# A Minibinder Against a DUF192 Domain-Containing Protein from Alphaproteobacteria

The target is a DUF192 domain-containing protein from Alphaproteobacteria; the sequence shown may be one domain of it.

Target sequence: MQSVPARADRPDFDVIPLTLDRGDGTLIALEVEIASTPLQQQYGLMFVTALADNQGMLFVFPKAAMRSFWMKNTLIPLDMLFFDEAGVLVNSIADVPPRTLSARRSIAPARYVLELNGGSMARFGINGVVRLLLPDSLRSN

Starting minibinder sequence: MSELDEFFLRDFEDIIEYIVEDLEEGRKIDPEEMLEGWRTGDPDHDEAREEFKKILREALEKGLSPEEIEKLLEEYFEKVRKKFENR

This is the structural model for those sequences.
């Protein structure tokens, strides 16, 4: 039986608590890896075989810009949520299929991109205005 | 050679595999759309990506087989790999 070894080239990611505000009084508590360097952002969630329902990755860029994401070497389906400089949801793409290269785009400049398990938007009831509550560490960037 | 260079070279191998799979399954490829997400911020990587896209586009326009396309892309990859291994 062949075991799958840990990917030695995976960069280190800091993990932070993150809160989404659905705008209806519901707060969603997450625990996310932060991808803020080019290497971290390029690696993303590649080779991850599972995420807990409250886990994901937050991509943090130096400034808002149009974003284009892919699923190269991404083994699980993901929901992608694009947020502007103020943490307001720009658009989202649910249940993005694994191992697809086709570009998935923000429809307006985004500074933050949140990736969660596929199906998370439905599970958390995200279907309208959503705000990423920016912790002080992200606001100082 | 940096860690970002190593990642970029690994991307090359992976992308060729994705392209061949798509072609063998009869899917159409638009090199610009497919590879837009392939960015590291390094201008030498951007140069290699643009040439790769040109090679792929020209091969598709000529109607080359998936095997022929794979060979062309792998030949270019070897050239790029040697260039980065020496810097």
């Amino acid at each position: 039986m062949q075991s799958v070894p840990a990917r030695a080239d995976r960069p280190d990611f800091d993990v932070i608590p993150l809160t989404l505000d659905r705008g209806d009084g519901t707060l969603i508590a997450l625990e996310v890896e932060i991808a803020s360097t080019p290497l971290q952002q390029q690696y993303g969630l590649m080779f991850v075989t599972a995420l807990a329902d409250n886990q994901g990755m937050l991509f943090v860029f130096p400034k808002a810009a149009m974003r284009s994401f892919w699923m190269k070497n991404t083994l699980i389906p993901l929901d992608m949520l694009f947020f502007d400089e103020a943490g307001v949801l720009v658009n989202s793409i649910a249940d993005v299929p694994p191992r697809t290269l086709s570009a998935r785009r923000s429809i307006a400049p985004a500074r933050y991109v949140l990736e969660l398990n596929g199906g998370s938007m439905a599970r958390f009831g995200i279907n309208g205005v959503v705000r990423l509550l920016l912790p002080d560490s992200l606001r100082s960037n | 050679m940096s860690e970002l260079d190593e990642f970029f070279l690994r991307d090359f191998e992976d992308i060729i595999e994705y392209i061949v799979e798509d072609l063998e399954e009869g899917r159409k490829i638009d090199p610009e759309e497919m590879l837009e997400g392939w960015r590291t911020g390094d201008p030498d990587h951007d140069e290699a990506r643009e040439e790769f896209k040109k090679i792929l586009r020209e091969a598709l326009e000529k109607g080359l087989s998936p095997e022929e396309i794979e060979k062309l892309l792998e030949e270019y990859f070897e050239k790029v790999r040697k260039k980065f291994e020496n810097r």

Every structure, contact and ranking below was computed by a structure prediction model; the effects on binding are reasonable estimates, not laboratory measurements.

## F7->H with E36->Q

The first candidate carried two replacements in the starting design, F7->H in helix 1 and E36->Q in helix 2. It ranked lower, so the starting design remained the working design. The binder's F7 had rested against the target's L39, Q42 and Y43, while its E36 touched S68 and formed a salt bridge with R105. In the candidate, neither new side chain had a reliable modelled position. Histidine is more polar than phenylalanine, and glutamine has no charge to offer R105, so either change may have hurt; the pair cannot say which did.

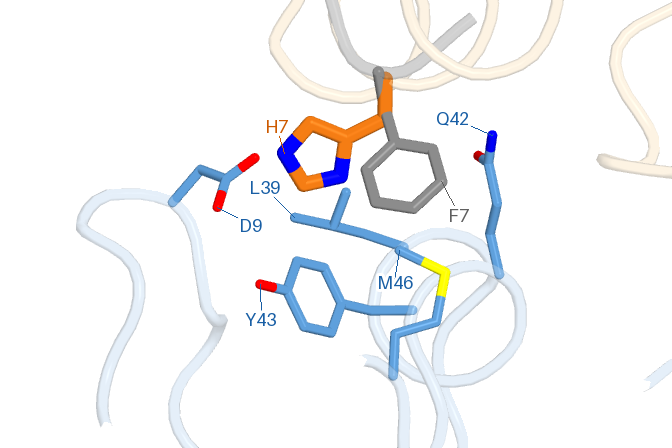
Binder replacement F7->H near target residues L39, Q42 and Y43, with the old side chain in gray, the new one in orange and the target's residues in blue. Here and below, any dashes link polar atoms that lie close in one sampled model; the text goes by what most predictions agree on, which may be fewer bonds.

## G41->M

The next candidate changed one loop residue of the binder, G41->M, and ranked level with the working design, which was kept. G41 had made no lasting contact with the target. M41 lay against the target's P38, a reasonable partner for a hydrophobic side chain. Elsewhere, the binder's E36 also touched A103 and R105, and its R39 side chain hydrogen-bonded to the backbone of the target's Q41. These extra contacts brought no predicted gain, and the contacts alone do not explain why.

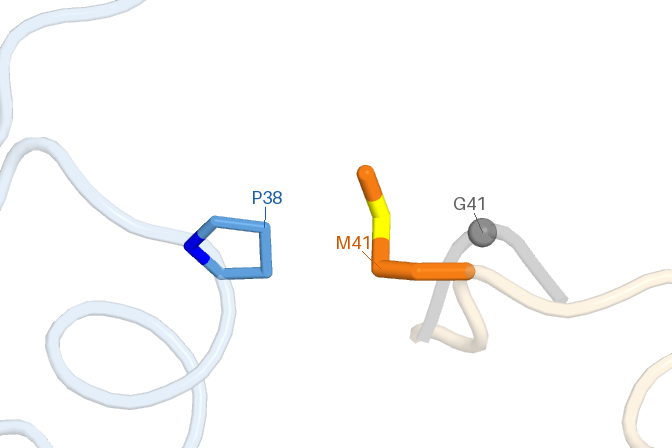
Binder replacement G41->M beside the target's P38.

## F7->I with Y18->F

This candidate combined two helix 1 replacements, F7->I and Y18->F. It ranked lower, and the working design stayed as it was. F7 had the same three target neighbors as before: L39, Q42 and Y43. Y18 lay against K72, R99 and L101, and its side chain hydrogen-bonded to the backbone of N73. Neither replacement was placed with confidence. Phenylalanine keeps the aromatic ring of tyrosine but lacks its hydroxyl group, so loss of the bond to N73 is a plausible contributor. The simultaneous change at position 7 leaves that unproven.

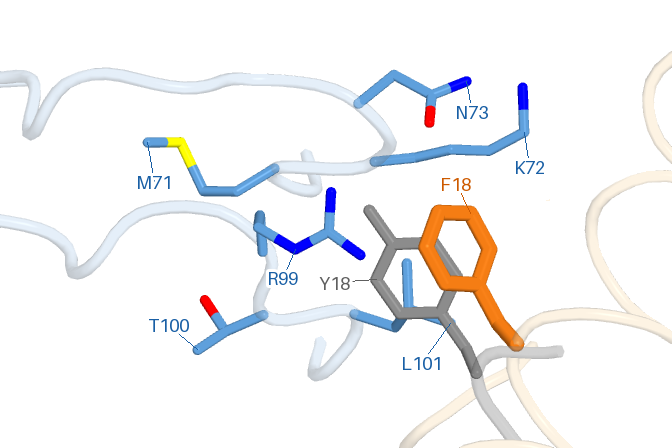
Binder replacement Y18->F, shown with target residues K72, N73, R99 and L101.

## E36->A

Here a single helix 2 residue was replaced, E36->A. The candidate ranked higher and became the working design. E36 had touched the target's S68 and paired with the positive charge of R105. A36 kept only slight contact with S68, A103 and R105. A salt bridge was therefore given up without a predicted penalty, which suggests that this one contributed little in the model. The binder's neighboring E33 also paired with R105, so the target's arginine still had an acidic partner.

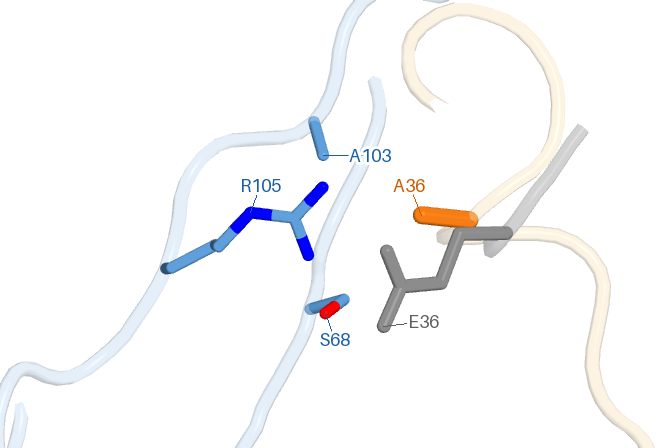
Binder replacement E36->A near target residues S68, A103 and R105.

## R39->S

With A36 now in place, the next candidate made one loop replacement, R39->S. It ranked about equal to the working design and was not carried forward. The binder's R39 had only grazed the target's Q42, and S39 did much the same. Exchanging a long, charged side chain for a small, polar one thus altered little at the modelled interface. The likeliest reading is that the arginine side chain was doing no essential work there.

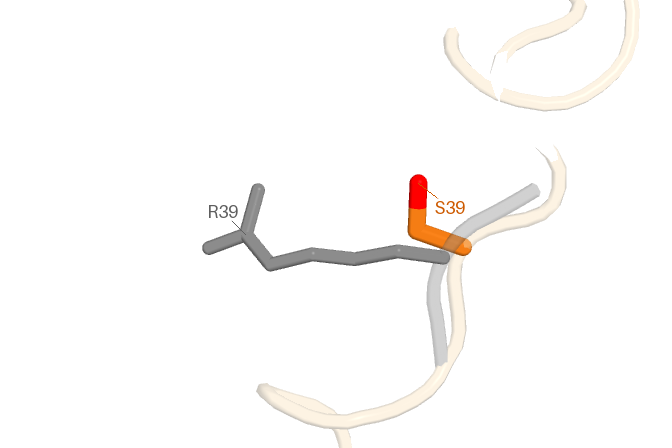
Binder replacement R39->S, with no target residue close enough to be drawn.

## E32->V

This candidate replaced one helix 2 residue, E32->V, and ranked lower; the working design was retained. E32 had come only lightly within reach of the target's R105, and V32 made no lasting contact. The binder's I15 gained a contact with K72, but that did not prevent the fall. Valine is uncharged, so a plausible cause is the loss of a negative charge near the positively charged R105. The contact was slight to begin with, so this explanation is tentative.

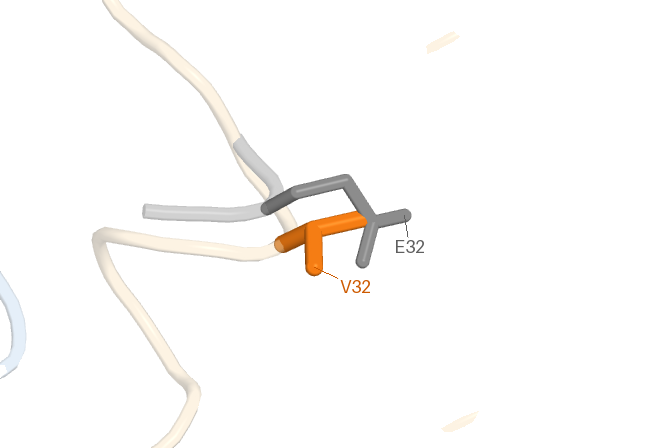
Binder replacement E32->V, with no target residue close enough to be drawn.

## W38->L

A single loop residue changed in this candidate, W38->L. It ranked far lower, and the working design was left unchanged. The binder's W38 had rested against the target's W70, placing two large aromatic side chains together. L38 had no dependable position in the model. Leucine is hydrophobic too, but smaller and not aromatic, so hydrophobicity alone was probably not enough at this position. Because nothing else was altered, the predicted loss can be assigned to this replacement.

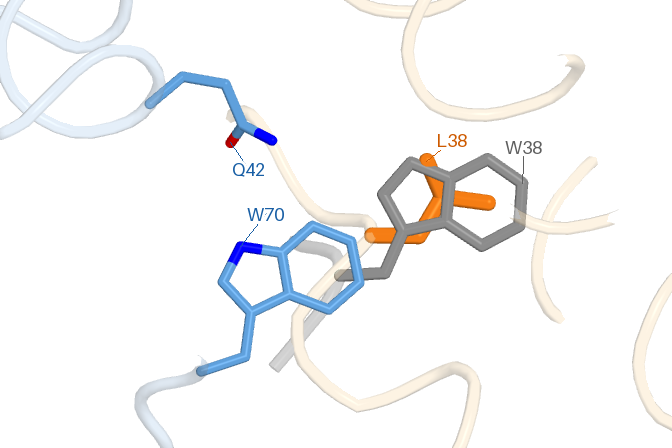
Binder replacement W38->L facing target residues Q42 and W70.

## E33->K with R39->E

Two charges were reversed together in this candidate: E33->K in helix 2 and R39->E in the following loop. It ranked far lower, and the working design was kept. E33 had formed a salt bridge with the target's R105, along with a hydrogen bond between its own backbone and that of A103. R39 had only brushed Q42. Neither new residue was confidently placed. Lysine would bring a positive charge toward the already positive R105, a likely source of trouble, although the pair does not separate that effect from the change at position 39.

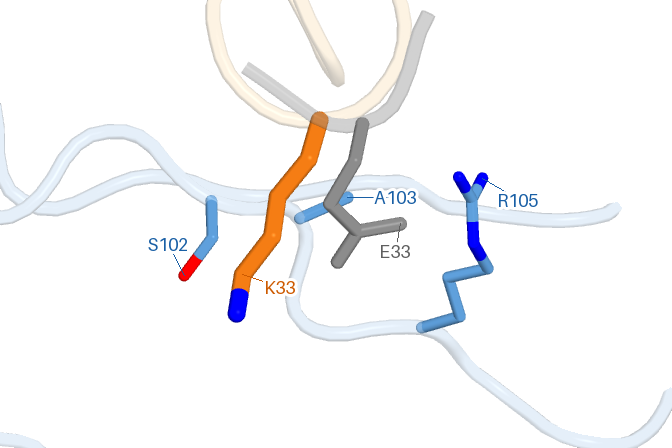
Binder replacement E33->K, laid onto the earlier design's pose, near target residues S102, A103 and R105.

## L4->E with F7->M

This candidate altered two hydrophobic residues of helix 1, L4->E and F7->M. It ranked lower and was set aside. In the working design, L4 lay against the target's P38, while F7 met L39, Q42, Y43 and M46. The model gave no trustworthy position for either replacement. Placing a charged glutamate where leucine had met a proline is an obvious mismatch, and a reasonable suspect. Methionine remains hydrophobic, but its own effect cannot be read from this combination.

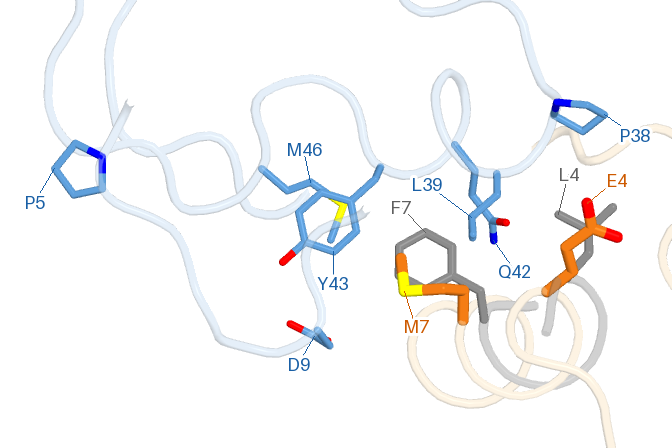
Binder replacements L4->E and F7->M near target residues P38, L39, Q42, Y43 and M46.

## M34->F with G37->D

The next pair was M34->F in helix 2 and G37->D in the loop beside it. This candidate ranked far lower, leaving the working design in place. M34 had packed against the target's L101, and G37 had made only light contact with S68 and W70. Both new side chains were left without a reliable position. Phenylalanine is bulkier than methionine, while aspartate adds both size and charge where glycine had no side chain. Either could have disturbed the predicted fit, and the result does not tell them apart.

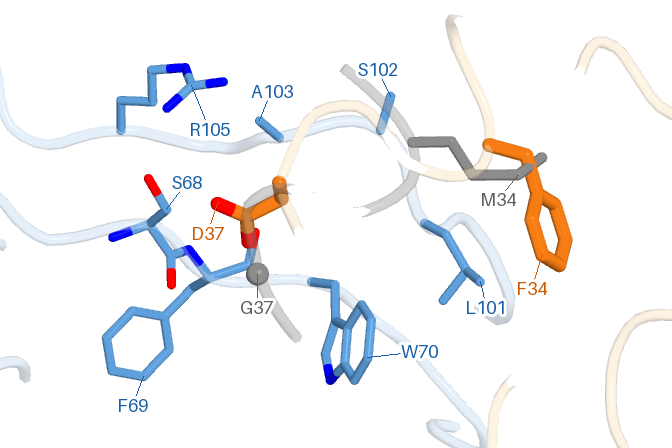
Binder replacements M34->F and G37->D near target residues S68, W70 and L101.

## F7->L

Position 7 was next changed by itself, F7->L. The candidate ranked higher and became the working design. F7 had contacted the target's L39, Q42, Y43 and M46; L7 kept the first three and lost the contact with M46. The contact list alone does not account for the improvement, since it grew shorter. What it does show is that a smaller, non-aromatic hydrophobic side chain could still serve this surface, at least in the model.

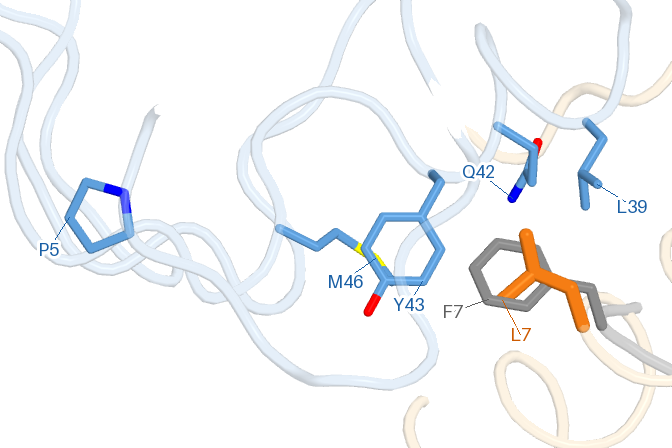
Binder replacement F7->L against target residues L39, Q42, Y43 and M46.

## L4->I with L7->T

Starting from the design with L7, this candidate introduced L4->I and L7->T. It ranked far lower, and the working design stayed. L4 had been in contact with the target's P38 and L39, and L7 with L39, Q42 and Y43. Neither replacement held a confident position. Isoleucine is as hydrophobic in character as leucine, whereas threonine is smaller and carries a polar hydroxyl group. The threonine is therefore the likelier weakness, though L4->I was not tested separately.

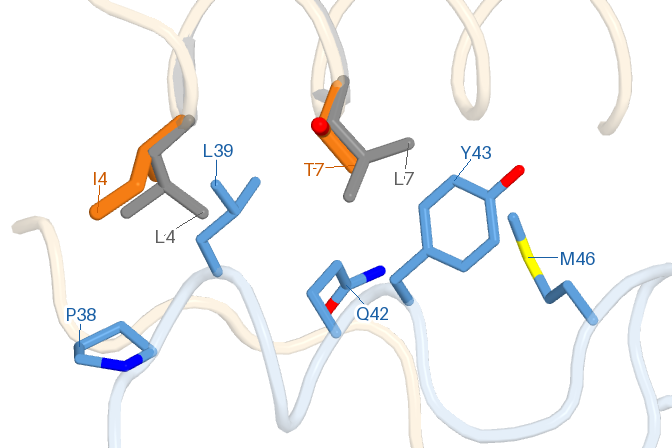
Binder replacements L4->I and L7->T, laid onto the earlier design's pose, near target residues P38, L39, Q42 and Y43.

## Y18->W with T40->H

This candidate joined Y18->W in helix 1 to T40->H in the loop. It ranked far lower and was not adopted. Y18 had packed against the target's K72, R99 and L101 and hydrogen-bonded to N73, including its backbone. T40 had touched Q42. The model was unsure where either new side chain belonged. Tryptophan is aromatic but larger than tyrosine and without its hydroxyl group, so it may have been a poor substitute here. The change at T40 could also have contributed.

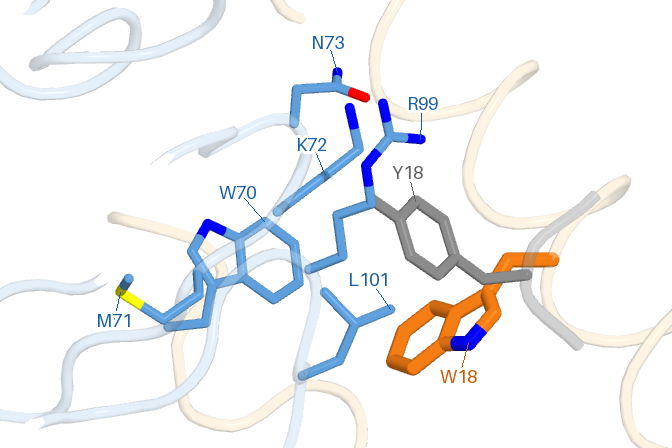
Binder replacement Y18->W near target residues K72, N73, R99 and L101.

## E33->D with D42->N

Two conservative replacements came next, E33->D in helix 2 and D42->N in the loop. The candidate ranked higher and became the working design. D33 preserved both the salt bridge with the target's R105 and the backbone-to-backbone hydrogen bond with A103. It also touched S102 and A103, and its side chain hydrogen-bonded to the backbone of A103. Residue 42 of the binder had no lasting target contact before or after, but the binder's R39 gained a backbone hydrogen bond to the target's Q42. The shorter acid may explain the gain, although D42->N was never separated from it.

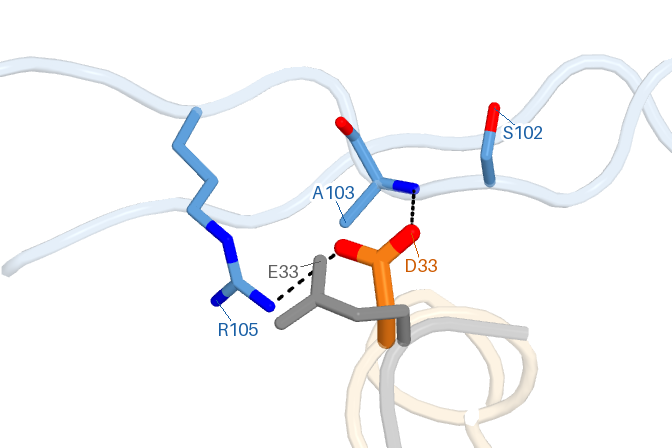
Binder replacement E33->D near target residues S102, A103 and R105.

## D14->S with E21->L

This candidate removed two acidic side chains from helix 1, through D14->S and E21->L. It ranked far lower, and the working design was kept. D14 had formed a salt bridge with the target's K72 and a hydrogen bond to N73; S14 retained only a hydrogen bond to K72. Residue 21 had no lasting target contact in either form, while I15 gained one with K72. Serine is polar but uncharged, so losing the charge pairing at K72 is the likelier cause, with some doubt left by the second replacement.

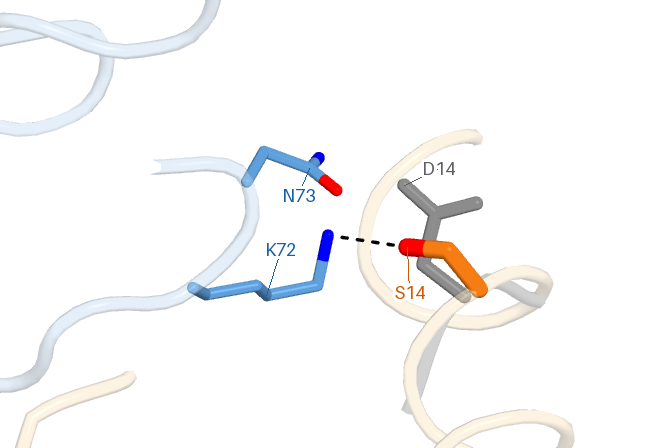
Binder replacement D14->S near target residues K72 and N73.

## E32->Q with D33->L

Two neighboring acids of helix 2 were replaced here, E32->Q and D33->L. The candidate ranked far lower and was not carried forward. E32 had only skimmed the target's R105. D33 had made the salt bridge with R105, the contacts with S102 and A103, and the hydrogen bonds to A103. Neither new side chain was placed reliably. Both replacements removed a negative charge, and leucine cannot pair with arginine's positive charge, which probably weakened this part of the modelled interface. The separate contributions remain unknown.

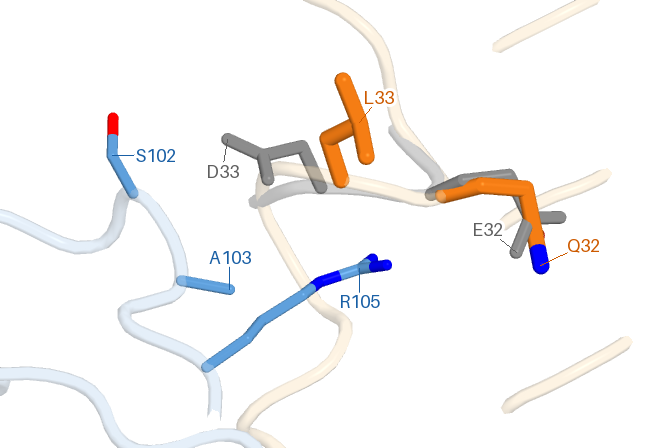
Binder replacements E32->Q and D33->L near target residues S102, A103 and R105.

## I15->V with D44->E

The last candidate combined I15->V in helix 1 with D44->E in helix 3. It ranked higher and became the working design. V15 still packed against the target's W70, as I15 had. Residue 44 had no lasting target contact before or after, and the backbone hydrogen bond from the binder's R39 to Q42 disappeared. Valine is slightly smaller than isoleucine but equally nonpolar, so it could keep the same kind of contact. Nothing in the contacts explains why the candidate improved, or which replacement was responsible.

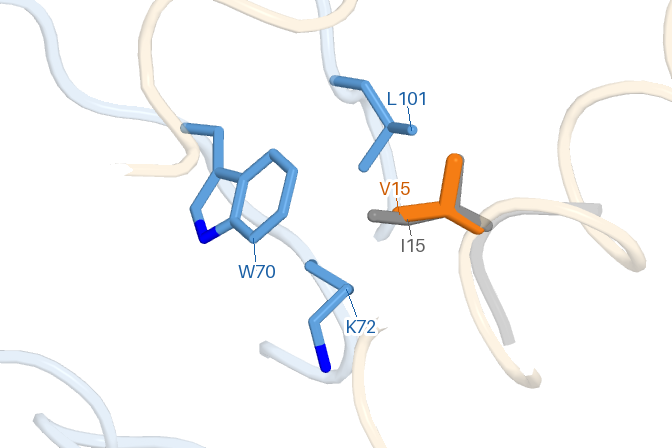
Binder replacement I15->V near target residues W70, K72 and L101.

## The final design

The overall best was this last working design, which carried F7->L, I15->V, E33->D, E36->A, D42->N and D44->E. It ranked far higher than the starting design, and its interface was predicted with confidence.

Final design sequence: MSELDELFLRDFEDVIEYIVEDLEEGRKIDPEDMLAGWRTGNPEHDEAREEFKKILREALEKGLSPEEIEKLLEEYFEKVRKKFENR

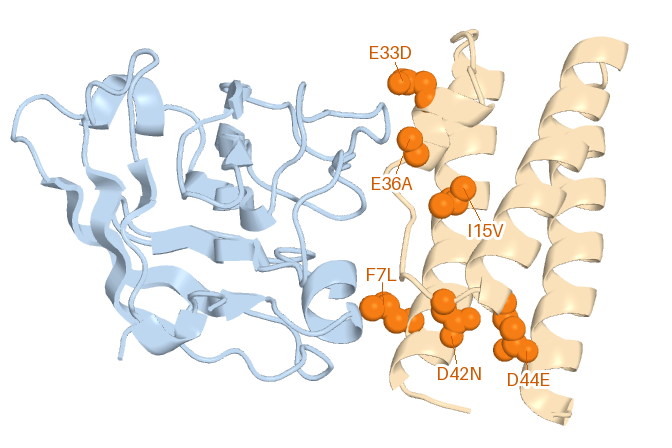
The whole final complex, with the target in pale blue, the binder in pale orange and the side chains that differ from the start as orange spheres.

## What this target wants from a binder

The predictions favored a hydrophobic face at the start of helix 1. L4 and L7 met the target's P38, L39, Q42 and Y43, and leucine was the one replacement for F7 that ranked higher. Histidine, isoleucine, methionine and threonine all appeared there in lower-ranked candidates, but always beside a second replacement. Further along the helix, a modest nonpolar residue at position 15 suited W70.

The clearest single requirement was W38, also against W70: leucine alone there brought a large predicted loss. M34, facing L101, and Y18, facing K72, N73, R99 and L101, also appeared worth keeping, though their replacements were tested only in pairs.

Charge mattered where the target is basic. The predictions favored acids at D11 and D14 near K72, although D11 was never varied, and at position 33 near R105, where candidates with lysine or leucine ranked far lower. Keeping E32 acidic also looked prudent. Yet more charge was not always better, since E36->A ranked higher on its own.

The loop was more forgiving at positions 39 and 41, where serine and methionine respectively changed little. Overall, the predictions advise against polar or charged residues on the hydrophobic face, against losing the aromatic partner of W70, and against positive charge facing R105.